A nanobody against barrier-to-autointegration factor

The binder covers a mostly helical surface of barrier-to-autointegration factor, a DNA-binding protein, here from a fly (Schizophora). The site takes in the N-terminal helix, a mixed polar and hydrophobic patch in the middle of the chain, and the C-terminal end.

Target sequence: MSETTQIKKYRKFAVPVTDLPGIGNVLGRRLNEAGFYEATDVFAQYLQLRKDAKLFKEWMKHTCNASSKQATDCCNYLDYWCKECL

Starting nanobody, 116 residues: EVKLVESGGGLVQPGGSLRLSCAASGSNFRLILMGWYRQTPGKQRDLVADIATDGETGYGDSVKGRFTISRDNTKNTVYLQMNSLKPEDTAVYYCYGVDSSLGKYWGQGTQVTVSS

This is the structural model for those sequences.
């Protein structure tokens, strides 16, 4: 994948966190309060946790009080996106 | 690890201009995208402009035609030329960068105040 194509795909995910699966208005507000405004901010956190699903889900539960279902849905989507952009 | 340092903020009259700079430093990094967001009190952080290593740019609708982003890849520095400033442009402006592994980095912010 070219760098230009990678950047174009990345820019498509510069959207509010509430566009992520599992993240509605309540979790979105909590994420915003913690400094996570766009899906790309949450994605960067997933990468910072080295794509570890357990660590990422625990981070979501701690940071925005996500349920196991909400955290799993978000994590699966971020993994998909990782494969699309990396 | 990448560190971003903004400069050039300040107080300016409506209709005036400012130029912001942001320098990236660190070891073993390449920023494929650099840019600026801004945040006003009580509001979410909004994209102002970004620029890729190949020079392709993006702008927020409210700044299109007034702001110009540019970058110097050899200095890992991004610039934001802000013209025809309005009171609505008053905000903290944050530099950001995205590396080749899609990690995202933020500066500490610089205040821009447009006041009559």
């Amino acid at each position: 994948m070219s760098e230009t194509t990678q950047i174009k795909k990345y820019r498509k995910f510069a959207v509010p966190v509430t566009d992520l699966p599992g993240i509605g208005n309540v979790l979105g507000r909590r994420l915003n309060e913690a400094g996570f405004y766009e899906a790309t901010d949450v994605f960067a956190q997933y990468l910072q946790l080295r794509k570890d699903a357990k660590l990422f889900k625990e981070w979501m539960k701690h940071t925005c009080n996500a349920s196991s279902k909400q955290a799993t849905d978000c994590c699966n989507y971020l993994d998909y996106w990782c494969k699309e952009c990396l | 690890e990448v560190k971003l340092v903004e400069s050039g903020g300040g107080l300016v009259q409506p209709g005036g201009s400012l130029r912001l700079s942001c320098a990236a430093s660190g070891s073993n990094f390449r920023l494929i995208l650099m840019g600026w967001y801004r945040q006003t009190p009580g509001k979410q952080r909004d994209l102002v402009a970004d620029i890729a290593t190949d020079g392709e740019t993006g702008y927020g609708d409210s700044v299109k035609g007034r702001f110009t982003i540019s970058r110097d890849n050899t200095k890992n520095t991004v610039y934001l030329q802000m013209n025809s400033l309005k009171p609505e442009d008053t905000a903290v402006y944050y530099c950001y960068g995205v590396d080749s592994s899609l990690g995202k980095y933020w500066g500490q912010g610089t205040q821009v105040t447009v006041s009559s």

All structures and outcomes here come from computational prediction, not measurement, and real binding may differ. Residues are numbered sequentially along each chain, without an antibody numbering scheme. Each design is made from, and compared with, the parent sequence, meaning the best one so far. Substitutions are always in the binder.

1. Gly103 to Arg. This CDR3 glycine only grazes target Leu47. Here is the call for the substitution: predicted binding is sharply down. The model cannot place the variant with confidence, so there are no new contacts to read. A long, charged side chain may not fit beside the leucine, or the loop may need the flexibility of glycine. Gly103 stays.

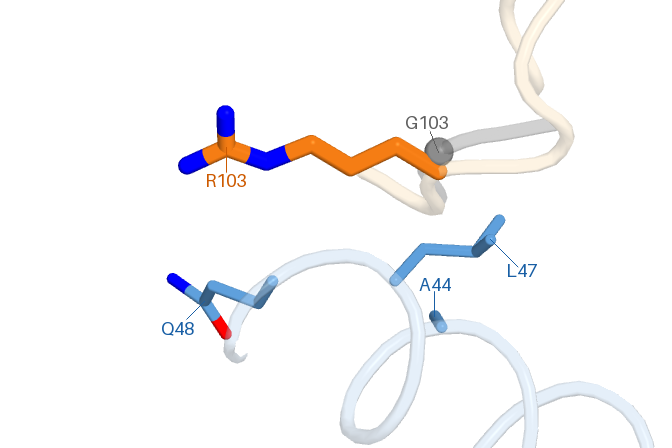
Gly103 to Arg laid onto the parent pose near target Ala44, Leu47 and Gln48, with the old side chain gray, the new one orange and target residues blue. The close-ups each come from a single predicted structure, whose polar contacts are dashed; the text goes by what most predictions agree on, which may be fewer bonds.

2. Ile32 to Leu and Ser101 to Asn. Ile32 in CDR1 rests against target Glu3 and Ile7, while Ser101 in CDR3 lightly brushes target Leu47 and Leu86. The double variant shows much poorer predicted binding, with no reliable pose. Leucine moves the side-chain branch and asparagine adds polar bulk beside two leucines. Either could disturb the fit, and their effects cannot be separated. Neither is kept.

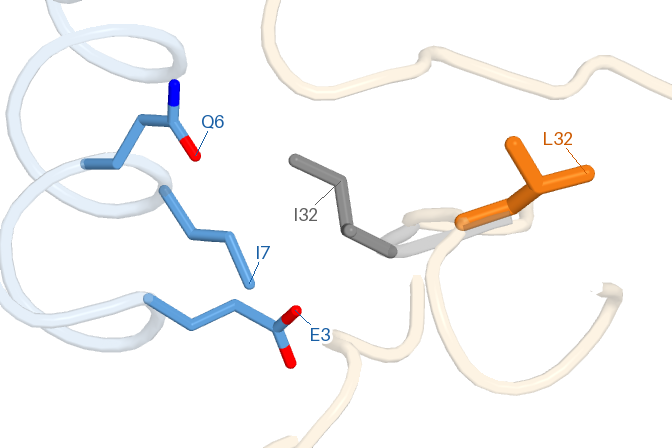
Ile32 to Leu laid onto the parent pose, with target Glu3, Gln6 and Ile7.

3. Val98 to Ile. Val98 in CDR3 lies against the ring of target Tyr10. In simulations of the complex, the variant binds far less favorably than the parent sequence, and its position on the target is uncertain. Isoleucine adds just one carbon, which suggests that the space beside Tyr10 is already full. Val98 is retained.

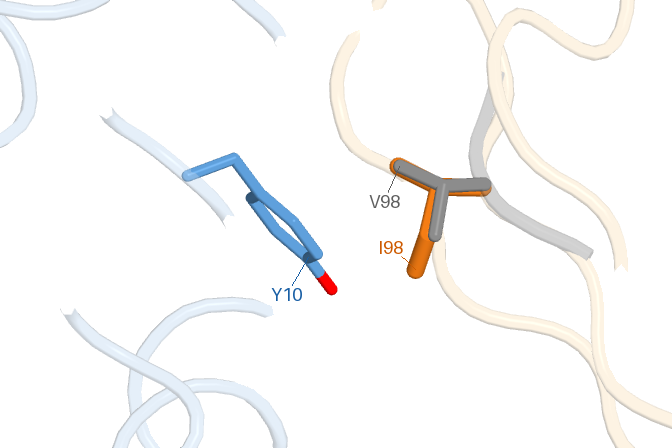
Val98 to Ile laid onto the parent pose, with target Tyr10.

4. Ser101 to Tyr. The serine sits at the fringe of target Leu47 and Leu86, hardly meeting either. The computed verdict on this design is strongly detrimental, and no dependable complex emerges. An aromatic ring can pack well on leucines, but this loop position may have no room for one or may point it the wrong way. The parent sequence is unchanged.

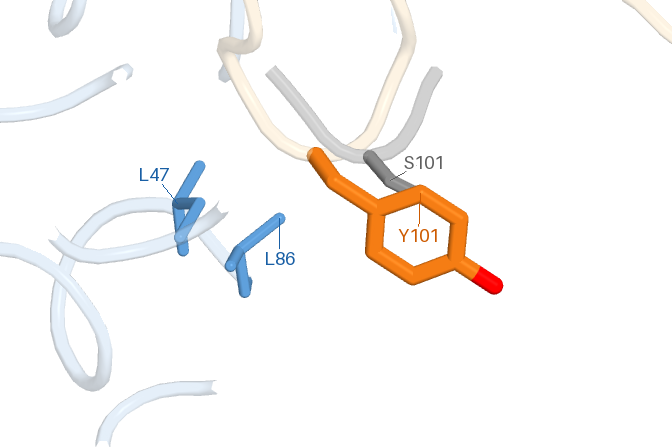
Ser101 to Tyr laid onto the parent pose, with target Leu47 and Leu86.

5. Arg30 to Tyr and Gly58 to Gln. Arg30 in CDR1 forms a salt bridge with target Glu3, and Gly58 in CDR2 is just within reach of target Arg11. The predicted effect of the pair on binding is favorable. Tyr30 both hydrogen-bonds to Glu3 and packs against it, while Gln58 lies against Arg11. The added contact surface plausibly outweighs the lost charge pair, though neither substitution can take the credit alone. Both enter the parent sequence.

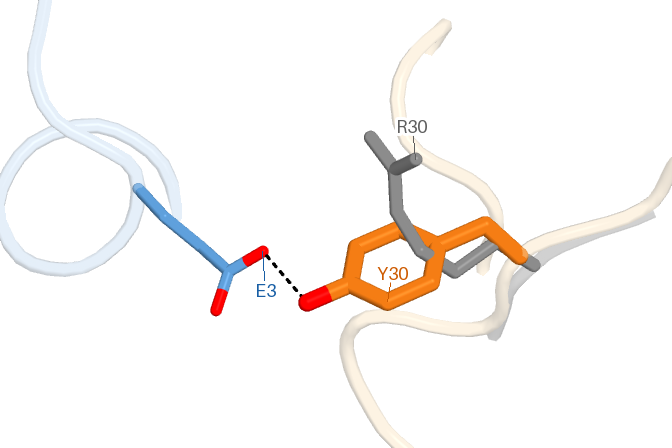
Arg30 to Tyr, with target Glu3.

6. Gly103 to Arg, now alongside Tyr30 and Gln58. The glycine still makes only glancing contact with target Leu47. The call for this design is that predicted binding falls steeply, again without a trustworthy pose. The same result in two backgrounds points to a local problem, perhaps crowding or strain in CDR3. The glycine remains.

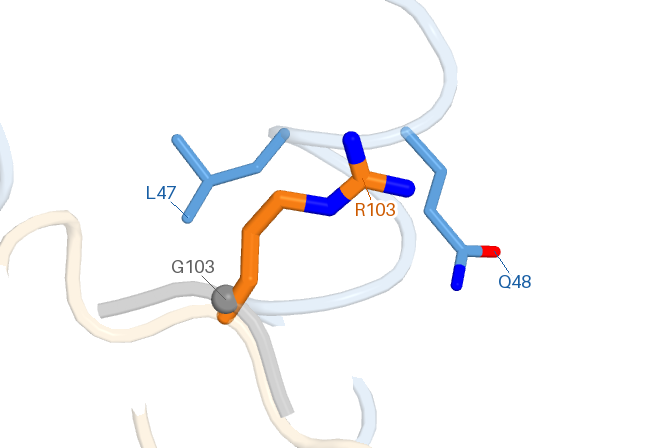
Gly103 to Arg laid onto the parent pose, with target Leu47 and Gln48.

7. Phe29 to Ser. This CDR1 phenylalanine has no consistent contact with the target. The Ser29 variant shows better predicted binding. Serine makes no lasting contact either, and elsewhere a salt bridge between binder Glu56 and target Arg11 disappears, so the contacts do not explain the gain. An indirect effect on the shape of CDR1 is possible. Ser29 is carried forward.

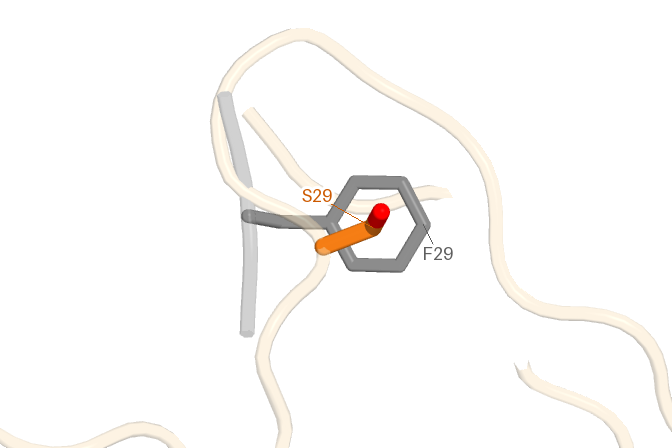
Phe29 to Ser, with no target residue close enough to be drawn.

8. Val98 to Phe. The valine packs against target Tyr10. In the modelled complex, this variant binds much less favorably than the parent sequence and has no well-defined placement. Two aromatic rings can stack, but only if there is space. With isoleucine also disfavored, the likeliest reading is that position 98 needs a compact side chain. Val98 stays.

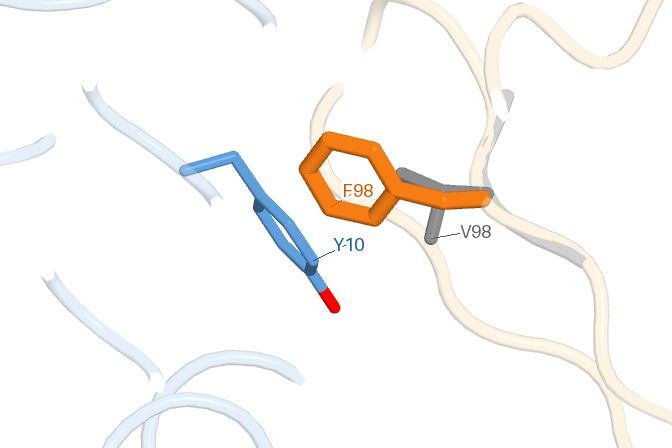
Val98 to Phe laid onto the parent pose, with target Tyr10.

9. Leu33 to Asp and Thr53 to Ala. Leu33 in CDR1 leans on target Tyr10 and Arg11, and Thr53 in CDR2 hydrogen-bonds to target Glu3. The verdict from prediction is heavily detrimental, and the pose is unresolved. Aspartate might pair with Arg11, but it puts a charge where leucine covers an aromatic ring, and alanine lacks the hydroxyl of threonine. Either change, or both, could be responsible. Both are dropped.

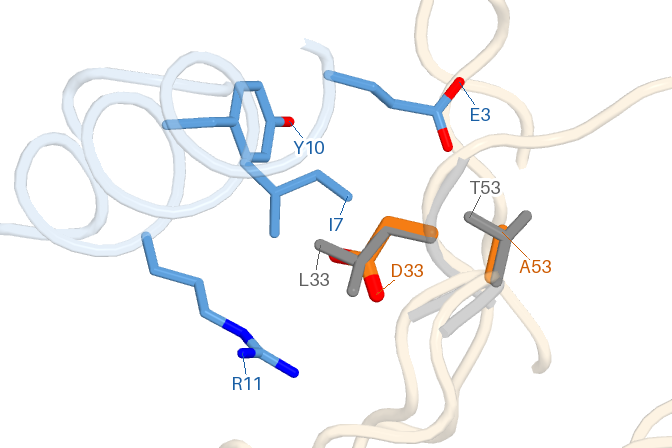
Leu33 to Asp and Thr53 to Ala laid onto the parent pose, with target Glu3, Ile7, Tyr10 and Arg11.

10. Tyr30 to Lys. The tyrosine lies against target Glu3 and hydrogen-bonds to it. The expected effect of the substitution on binding is detrimental. Lys30 scarcely reaches Glu3 despite its opposite charge, and binder Lys104 loses its packing against target Thr40. A flexible lysine probably drifts toward solvent, whereas the ring holds a hydrogen-bond donor in place. This supports tyrosine over lysine, without isolating its advantage over the original arginine. Tyr30 is kept.

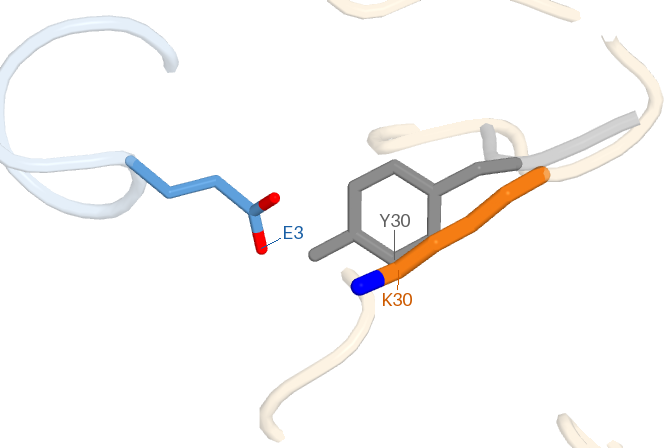
Tyr30 to Lys, with target Glu3.

11. Ile32 to Asn. The isoleucine sits against target Glu3 and Ile7 on the N-terminal helix. Here the call is a large drop in predicted binding, with no convincing arrangement of the two proteins. Asparagine is a poor partner for the hydrocarbon side chain of Ile7, so lost hydrophobic packing is a likely cause. The earlier leucine design hints that shape matters too, although it carries a second substitution. Ile32 remains.

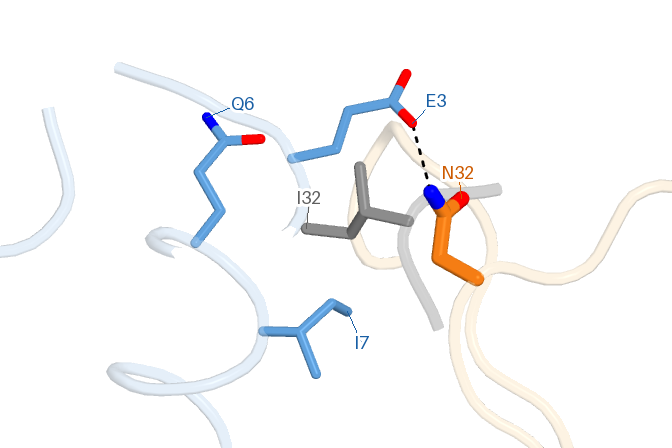
Ile32 to Asn, with target Glu3, Gln6 and Ile7.

12. Glu56 to Ser. In the current parent sequence, this CDR2 glutamate holds target Arg11 through a backbone hydrogen bond. The Ser56 variant shows improved binding in the prediction. It keeps that bond and adds another to Arg11, and binder Asp54 regains a hydrogen bond to target Thr4. In CDR3, Ser100 loses a backbone hydrogen bond to target Gln6, and Leu102 comes away from target Gln6 and Phe43. The short hydroxyl side chain may be better placed for Arg11 than the long carboxylate, although the shifts elsewhere make the cause less certain. Ser56 joins the parent sequence.

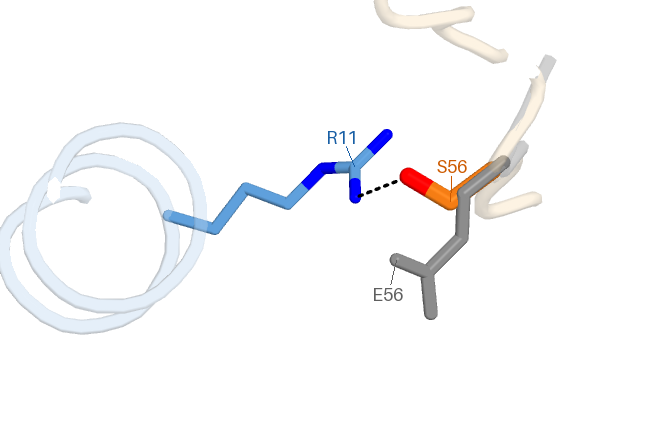
Glu56 to Ser, with target Arg11.

13. Asp50 to Gln. Asp50 in CDR2 makes a salt bridge with target Arg11. In simulations with the target, the variant binds far less favorably than the parent sequence, and the model settles on no firm pose. Glutamine can form hydrogen bonds, but it is neutral and one carbon longer. The loss probably reflects the missing charge, the altered reach, or both. Asp50 is retained.

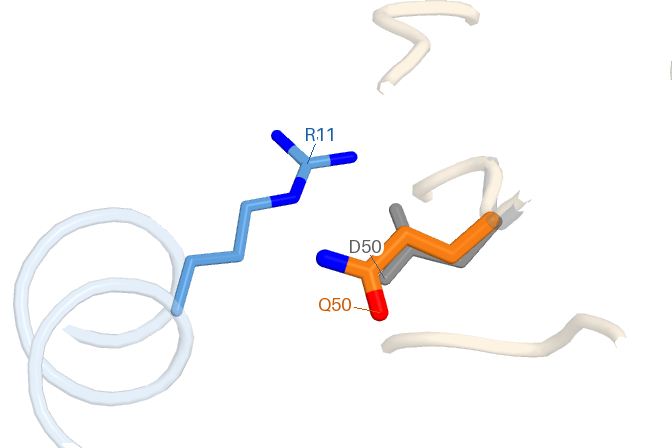
Asp50 to Gln laid onto the parent pose, with target Arg11.

14. Leu102 to Val. This CDR3 leucine nestles among target Tyr10, Trp81 and Leu86, where the N-terminal helix meets the C-terminal end. The computed verdict is severely detrimental, and the binder's placement is in doubt. Valine is still hydrophobic, but it is shorter and branches next to the backbone, so it probably cannot fill the same space. Leu102 stays.

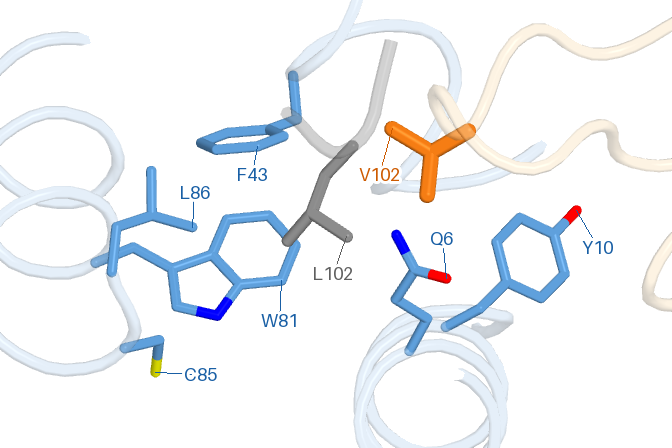
Leu102 to Val, with target Gln6, Tyr10, Phe43, Trp81, Cys85 and Leu86.

15. Asp50 to Glu and Thr53 to Arg. Asp50 pairs with target Arg11, and Thr53 hydrogen-bonds to target Glu3. The predicted effect of these substitutions on binding is strongly detrimental, leaving no credible pose. Both new charges complement their target partners, but both side chains are longer and may overshoot or crowd the helix. Which matters more is unknown, and neither is adopted.

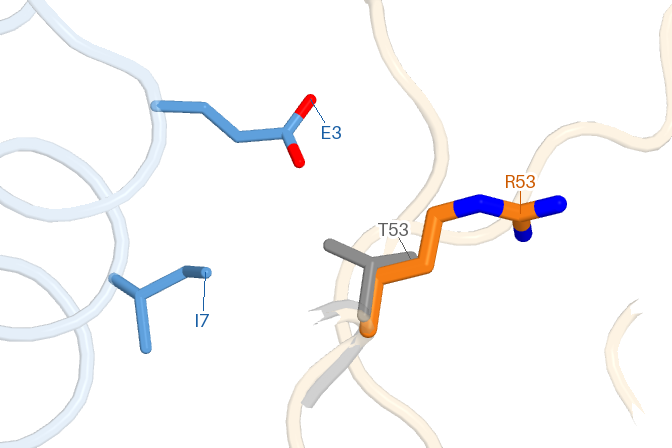
Thr53 to Arg laid onto the parent pose, with target Glu3 and Ile7.

16. Asp50 to Gly and Ser101 to Gly. The aspartate forms the salt bridge to target Arg11, and the serine skims target Leu47 and Leu86. The call for the pair is that predicted binding is far down, and the complex is not reliably modelled. Losing the salt bridge is a plausible cause, consistent with the glutamine result, but a second glycine could also loosen CDR3. Both parent residues remain.

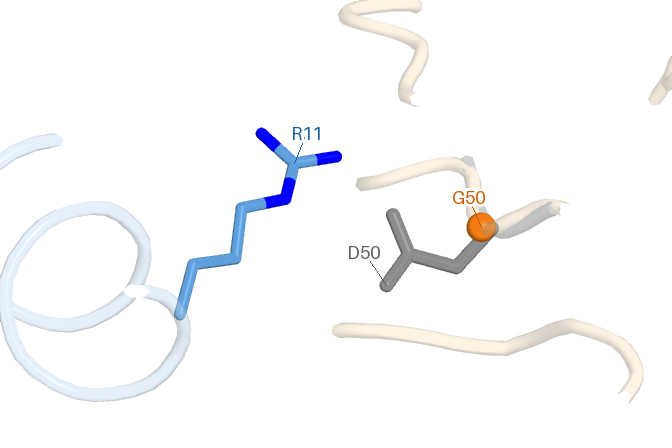
Asp50 to Gly laid onto the parent pose, with target Arg11.

17. Leu102 to Asn. The leucine fills the space between target Tyr10, Trp81 and Leu86. The Asn102 variant shows much weaker predicted binding. Asparagine gives up that packing and hydrogen-bonds to target Gln6, which also picks up contacts from binder Ile32 and the Ser100 backbone. Binder Trp106 comes to rest on target Tyr37, while binder Gln39 and Gln44 lose hold of it, and binder Asp54 releases target Thr4. The new contacts apparently cannot repay the lost hydrophobic packing. Together with valine, this suggests that the site needs both the length and the nonpolar character of Leu102, which is kept.

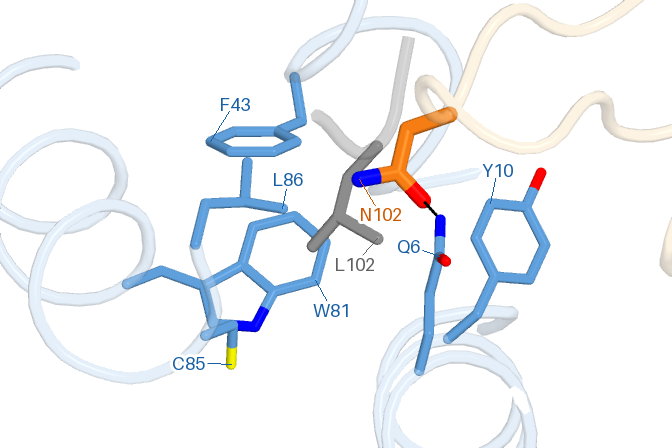
Leu102 to Asn, with target Gln6, Tyr10, Phe43, Trp81, Cys85 and Leu86.

18. Ser100 to Trp. This CDR3 serine has only faint contact with target Gln6 and Leu86. In the simulated complex, the variant binds much less favorably than the parent sequence, and its pose is uncertain. The large indole may crowd the start of the target's first helix or distort the loop that presents binder Leu102. Ser100 stays.

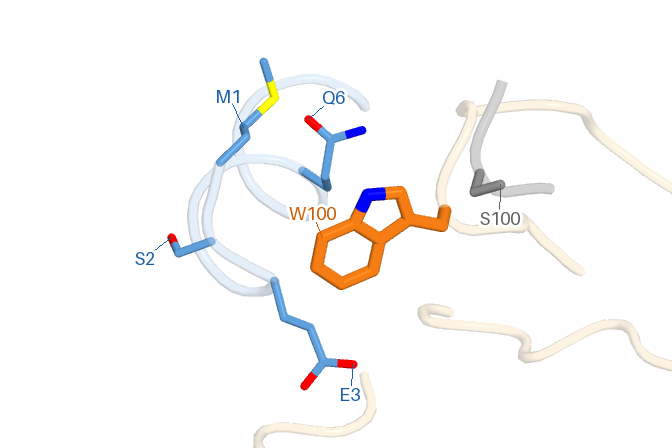
Ser100 to Trp, with target Met1, Ser2, Glu3 and Gln6.

The best overall is design 12, which combines Phe29 to Ser, Arg30 to Tyr, Glu56 to Ser and Gly58 to Gln. It is predicted to bind far better than the starting nanobody, and its interface is modelled with confidence.

Final sequence: EVKLVESGGGLVQPGGSLRLSCAASGSNSYLILMGWYRQTPGKQRDLVADIATDGSTQYGDSVKGRFTISRDNTKNTVYLQMNSLKPEDTAVYYCYGVDSSLGKYWGQGTQVTVSS

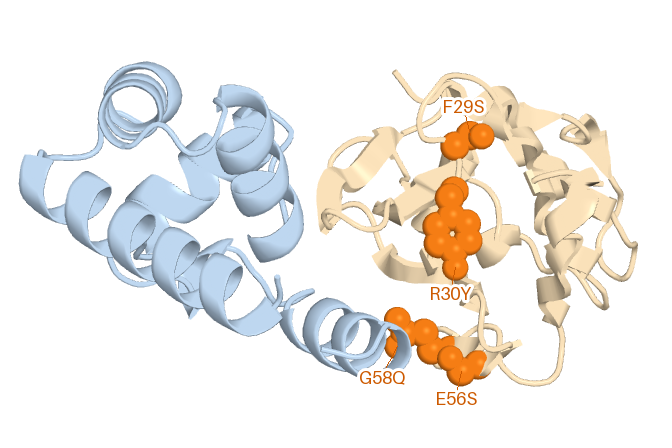
The whole final complex, with the target pale blue, the binder pale orange and the side chains that differ from the start shown as orange spheres.

The predictions favor a binder that fits closely along the target's N-terminal helix. Target Tyr10 takes hydrophobic packing from binder Leu33, a compact Val98 and a full-length Leu102, which also reaches target Trp81 and Leu86. Target Ile7 suits the nonpolar binder residues Ile32 and Ala52. Target Arg11 is best served by a short acid at binder position 50, supported by Ser56 and Gln58. At the start of the helix, binder Tyr30 and Thr53 hydrogen-bond to target Glu3, and binder Asp54 to target Thr4. Serine is preferred to phenylalanine at binder position 29, for reasons the contacts leave open.

A second patch persists in the models but is not tested by substitution. There, binder Lys104 forms salt bridges with target Glu38 and Asp41 and a hydrogen bond with target Thr40. In the binder framework, Tyr37 engages target Glu38, while Gln39, Gln44 and Arg45 meet target Tyr37.

The predictions disfavor bulky side chains at binder positions 98, 100, 101 and 103, even where the existing residue hardly meets the target. They also disfavor polar replacements at 32 and 102, a shorter side chain at 102, and removal of the charge at 50. A complementary charge does not appear sufficient by itself, as lysine at 30 illustrates: the side chain also needs the length and shape to hold its partner.